Engineer: Which surface does this minibinder cover on its target, the cyanobacterial nucleotide exchange factor GrpE?

Target: MTLSSKQDYTQLLQQLMQRLGFSSYRQLSRSAGVSEKQLRRLRSGEVSQIRVETLLKLSQALQVSASELLATFSLESTAPASQFTGDEVEALRQEYQRLQAKSEQQQEALRQEFQQSSLQTLESWLLQWPTAAHAAQQNPQLPAVRLVPLVRPMEQLLQEWGVEAIASVGSELPYDPQWHQLMEGTAKFGEIVRVRYTGYRWQEKLLYRAKVSPVVDASQV

Starting binder: STYVRFRRAFDRYLIRNMGVDLSGSSASANPTADELERWVSLALIVLDGADESDPDVQEARRLMRELAEENPVLRERLEQAERDAQ

Analyst: It covers two helical stretches and the loop between them, mainly using its second helix. Binder positions run to 86, and the target residues involved are all numbered above 120. None of these binders has been made or assayed, so structures and outcomes alike are computed.

Engineer: Does L14S+E37K+R77K damage the interface?

Analyst: Yes, predicted binding suffers badly. Binder Glu37 originally rests on target Pro149, while Leu14 and Arg77 only graze the target. The mutant has no reliable placement, so the cause is unclear. The starting design remains the parent, our best so far.

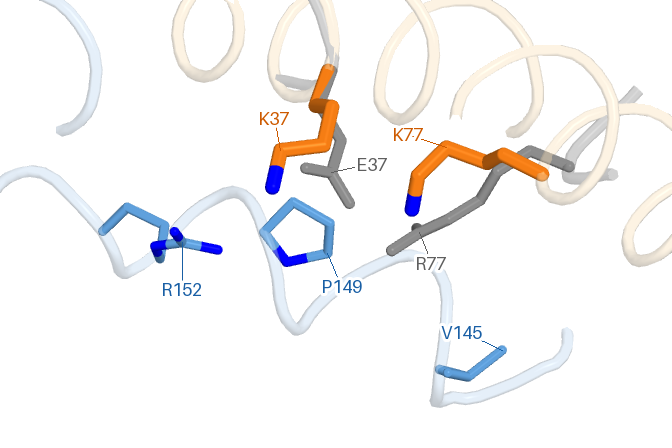
E37K and R77K overlaid on the parent's pose near Val145, Pro149 and Arg152, with old side chains gray, new ones orange and target residues blue. Dashes in these pictures mark polar contacts in a single prediction; only those that persist from model to model count as bonds in the text.

Engineer: How would you classify D11N?

Analyst: As affinity-enhancing in the prediction, so it becomes the parent. Neither Asp11 nor Asn11 in the first helix steadily touches the target, and Glu37 loses its packing against Pro149. The contacts don't explain the gain.

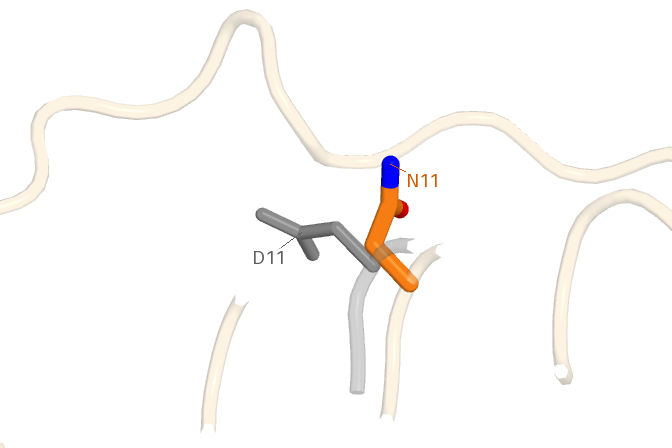
D11N, with no target residue close enough to draw.

Engineer: Should I prioritize I45L+D84E?

Analyst: No, expected binding falls sharply. The parent's Ile45 nestles among target Ala132, Leu142, Arg146 and Leu147, while Asp84 pairs with Arg146. Both mutations preserve chemical character, yet no dependable complex emerges, suggesting that shape or reach matters.

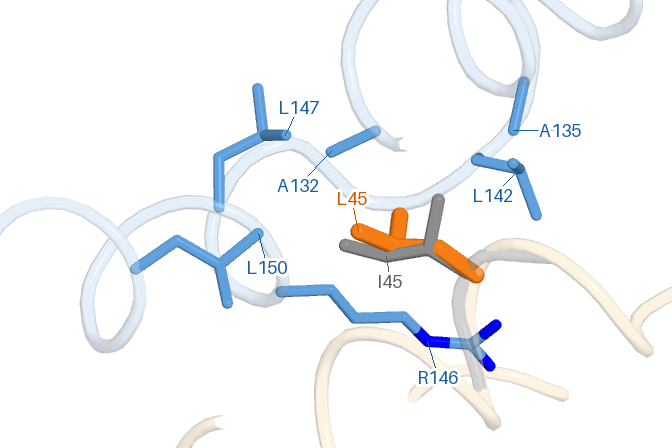
I45L among target Ala132, Leu142, Arg146 and Leu147.

Engineer: Would D34K+E37R+R38L harm the interface?

Analyst: Yes, modelled binding suffers greatly, and the binder's position becomes uncertain. In the parent, Asp34 and Glu37 form salt bridges with target Arg152, and Arg38 hydrogen-bonds to Ser124. Reversing both charges probably repels Arg152, and leucine's side chain cannot supply that hydrogen bond.

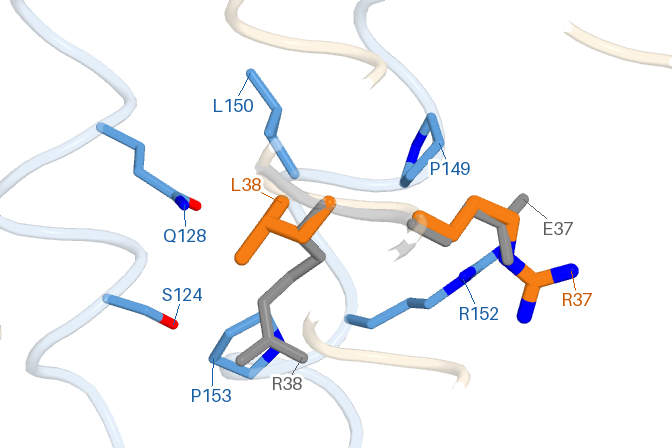
R38L and E37R overlaid on the parent's pose near target Ser124, Pro149 and Arg152.

Engineer: Is A33D+V46A enhancing, reducing or neutral?

Analyst: Affinity-reducing, by prediction. Position 33 has no steady target contact either way. Val46 brushes target Thr131 and Ala135, whereas alanine reaches only Ala135. Lost bulk may be the cost, even though binder Leu42 picks up Thr131.

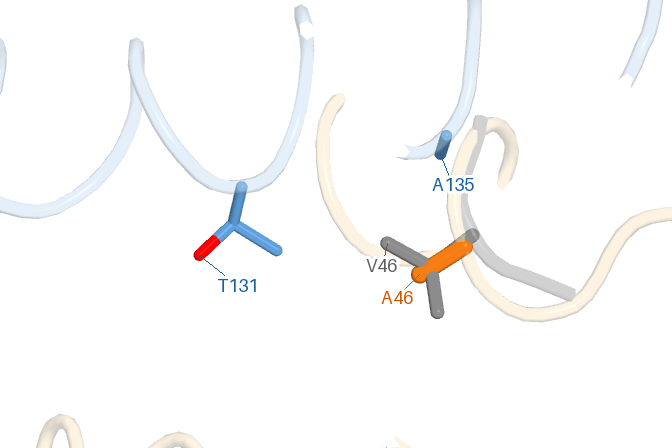
V46A beside target Thr131 and Ala135.

Engineer: Does L42F+D48F deserve priority?

Analyst: Yes, predicted binding rises, and this is the new parent. Phe42 keeps leucine's contacts with target Gln128 and Ala132 and adds Thr131 and Leu150. In the binder's loop, Phe48 trades a hydrogen bond to Asn139 and a salt bridge to Arg146 for packing across Asn139, Gln141, Leu142 and Pro143. Broad rings plausibly cover this surface better, though neither mutation is isolated.

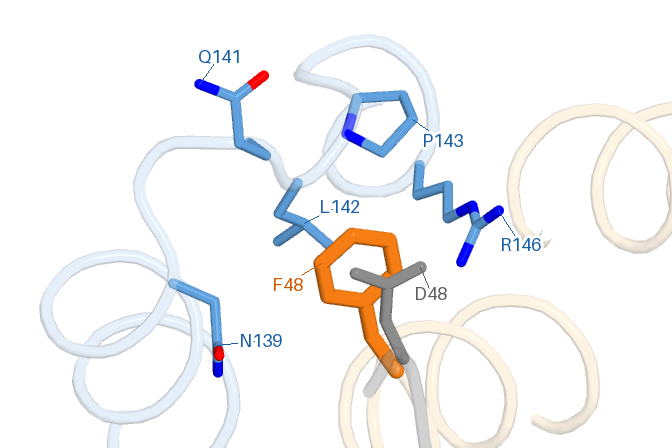
D48F with target Asn139, Gln141, Leu142, Pro143 and Arg146.

Engineer: Can you tell whether V4L+S25A+A33D damages the interface?

Analyst: It is expected to benefit binding, and all three carry forward. Positions 4 and 33 make no lasting target contact, and loop residue 25 skims target Glu123 and Leu127 before and after. The contacts leave this gain unexplained.

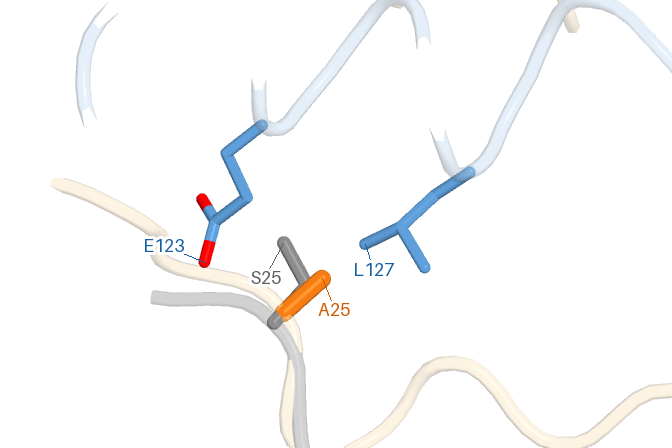
S25A near target Glu123 and Leu127.

Engineer: Which class fits A25K+R38Q?

Analyst: Strongly affinity-reducing, as modelled. Gln38 still leans on target Pro153 but lacks arginine's hydrogen bond to Ser124. Lys25 loses alanine's light contacts, and neighboring Ser26 loses its backbone hydrogen bond to Glu123. Those losses apparently outweigh new packing between Asp34 and Arg152.

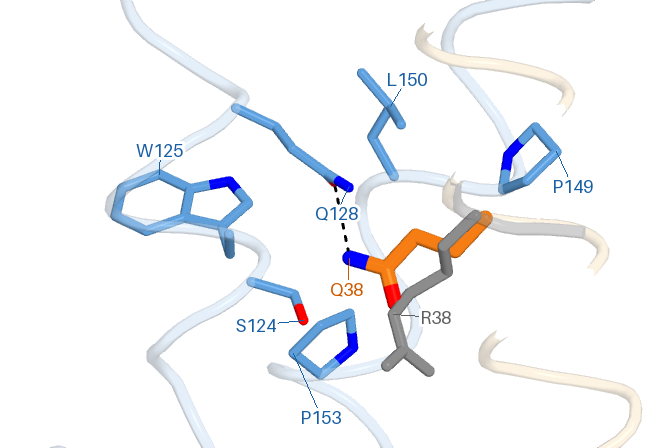
R38Q with target Ser124, Gln128 and Pro153.

Engineer: Is M18Q+S41M+L44W worth prioritizing?

Analyst: No, predicted binding drops steeply, with no trustworthy bound arrangement. The parent's Met18 lies against target Thr131, Ser41 hydrogen-bonds to the backbone of Arg146, and Leu44 sits against that same arginine. Larger side chains at 41 and 44 may crowd this close approach.

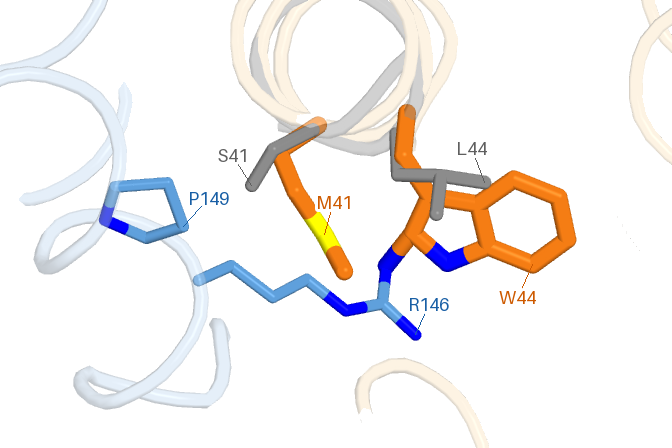
S41M and L44W beside target Arg146 and Pro149.

Engineer: Does T2A hurt the interface?

Analyst: No, binding is predicted to hold. Neither threonine nor alanine engages the target from this end of the first helix. With no clear gain, the parent keeps Thr2.

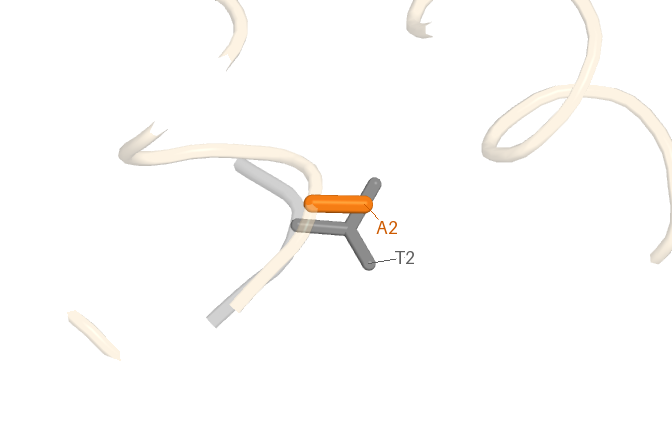
T2A, with no target residue within drawing range.

Engineer: How do you class A25H+R38Y+F42Y?

Analyst: Severely affinity-reducing in the prediction, which finds no convincing placement. Ala25 only skims the target, but Arg38 bonds to Ser124 and Phe42 fits against Gln128, Thr131, Ala132 and Leu150. Tyrosine might forfeit the bond at 38 or bury an unpartnered hydroxyl at 42.

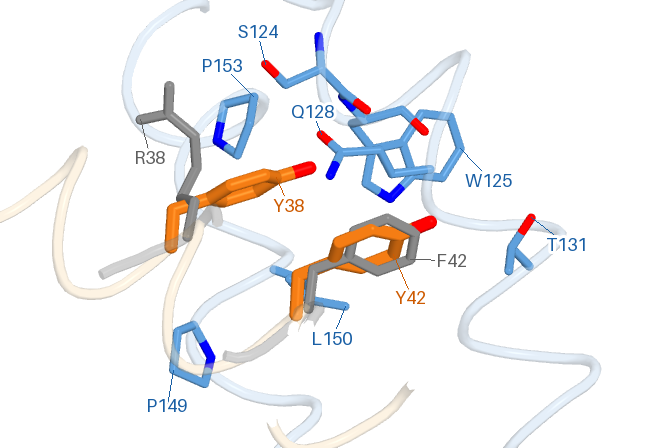
R38Y and F42Y near target Ser124, Gln128, Thr131 and Leu150.

Engineer: Should S26R+S41T+D84E be high on my list?

Analyst: No, computed binding falls a long way. Arg26 keeps the backbone hydrogen bond to target Glu123 but replaces serine's other bond with packing. Thr41 touches Arg146 without bonding to its backbone, while Glu84 retains the salt bridge and adds Pro143. Phe42 also loses Leu150, and Leu44 its packing on Arg146, suggesting that the second helix seats less well.

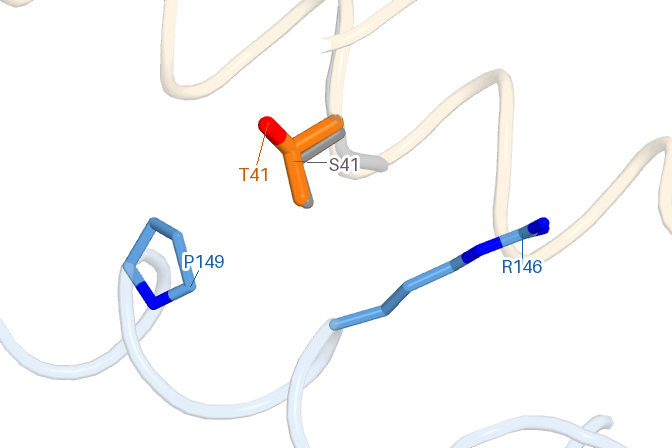
S41T beside target Arg146 and Pro149.

Engineer: Would L22F+S41E+I45V damage the interface?

Analyst: Yes, expected binding suffers heavily. Phe22 meets target Leu127 as leucine does. However, Glu41 loses the bond to Arg146's backbone, the shorter Val45 no longer packs against Leu142 or Leu150, and Leu44 loses packing against Arg146. The center of the interface seems to loosen.

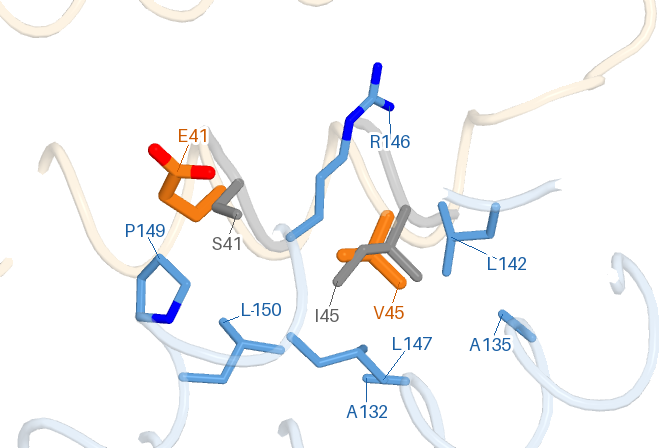
I45V and S41E among target Leu142, Arg146, Pro149 and Leu150.

Engineer: Where does F42S+L44Q+A81W belong: enhancing, reducing or neutral?

Analyst: Reducing, by a large predicted margin, and the bound structure is unresolved. Serine removes the ring covering target Ala132 and Leu150, glutamine puts a polar group where Leu44 meets Arg146, and tryptophan adds bulk where Ala81 just reaches that arginine. Any of these could contribute.

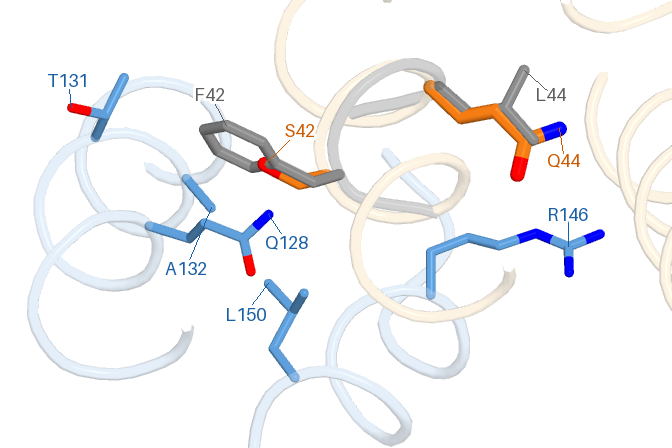
F42S and L44Q near target Ala132, Arg146 and Leu150.

Engineer: Would you prioritize L22F+F48D+N71D?

Analyst: No, modelled binding falls sharply. Asp48 recovers its polar links to target Asn139 and Arg146 but gives up Gln141 and Pro143, and Ile45 loses Leu150. Residue 22 still meets Leu127, and 71 remains unengaged. This suggests that a ring suits position 48 better than a charge, although the other mutations may share the blame.

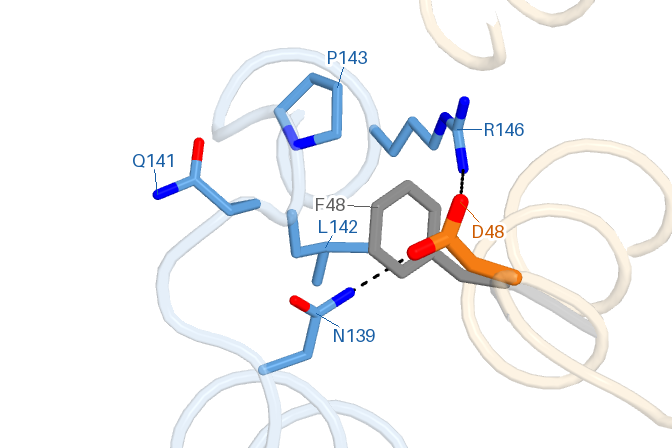
F48D with target Asn139, Gln141, Pro143 and Arg146.

Engineer: Is D34E+I45L+D84E harmful to the interface?

Analyst: Yes, predicted binding suffers greatly. Glu34 keeps its charge yet loses the salt bridge to target Arg152, and Leu45 misses Leu150. Glu84 holds Arg146 and adds Pro143. Again, geometry appears to matter even when the chemistry is conserved.

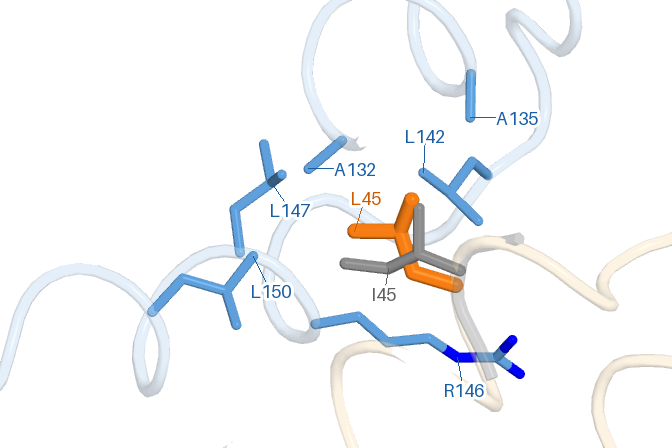
I45L with target Ala132, Leu142, Leu147 and Leu150.

Engineer: How would you classify E59A+L63A+R77M?

Analyst: Affinity-enhancing, as computed, so all three are kept. Positions 59 and 63 in the third helix have no steady target contact before or after. In the fourth helix, Arg77 sits near target Arg152, and neutral Met77 may relieve that repulsion without forming a contact of its own. Its share of the gain isn't isolated.

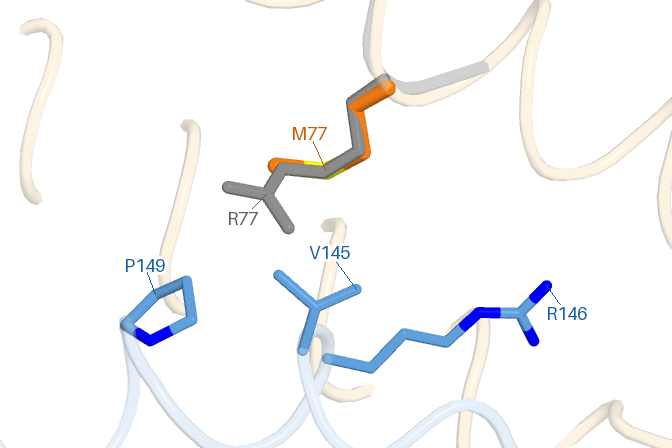
R77M near target Val145, Arg146 and Pro149.

Engineer: Should I give F42H+L44A+V46T priority?

Analyst: No, expected binding drops steeply, leaving no credible docked structure. Histidine is smaller and more polar than Phe42, alanine shortens the side chain lying on target Arg146, and threonine adds a hydroxyl where Val46 brushes Thr131. Weaker hydrophobic packing is a reasonable guess.

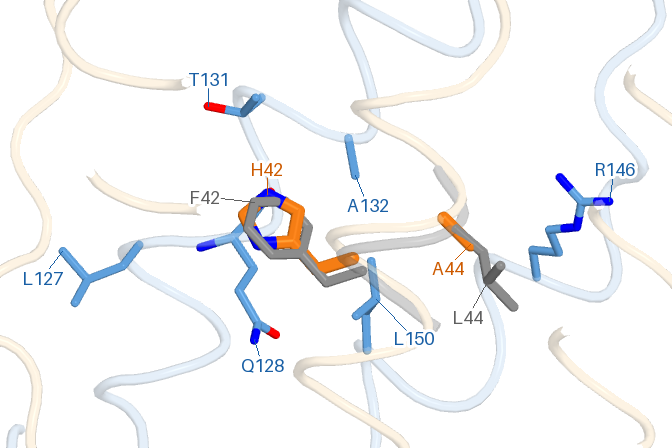
F42H and L44A near target Thr131, Ala132, Arg146 and Leu150.

Engineer: Which design is best overall?

Analyst: The one carrying V4L+D11N+S25A+A33D+L42F+D48F+E59A+L63A+R77M. Its predicted binding is far better than the starting design's, and its interface is modelled with confidence.

Final binder: STYLRFRRAFNRYLIRNMGVDLSGASASANPTDDELERWVSFALIVLFGADESDPDVQAARRAMRELAEENPVLREMLEQAERDAQ

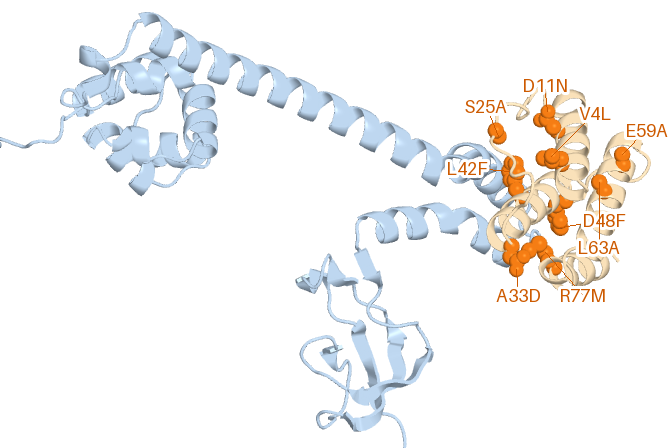
The whole final complex, with the target pale blue, the binder pale orange and side chains that differ from the start as orange spheres.

Engineer: What does this target want from a binder?

Analyst: The predictions favor a closely fitted hydrophobic center. Binder Phe42 and Ile45 share target Ala132 and Leu150, Leu44 lies along Arg146, and aromatic Phe48 covers the loop from Asn139 to Pro143. Leu22 adds packing on Leu127.

Around that center, they favor polar groups of particular lengths: small serines at 26 and 41 for Glu123 and the Arg146 backbone, Arg38 for Ser124, acidic Asp34 and Glu37 for Arg152, and Asp84 for Arg146.

They disfavor positive charge near Arg152, extra bulk at 41, and smaller or more polar residues at 42 and 44. Even the conservative swaps at 45 and 84 appear only in mutants predicted to bind much worse. Most mutations come in groups, so these preferences for individual positions remain inferences.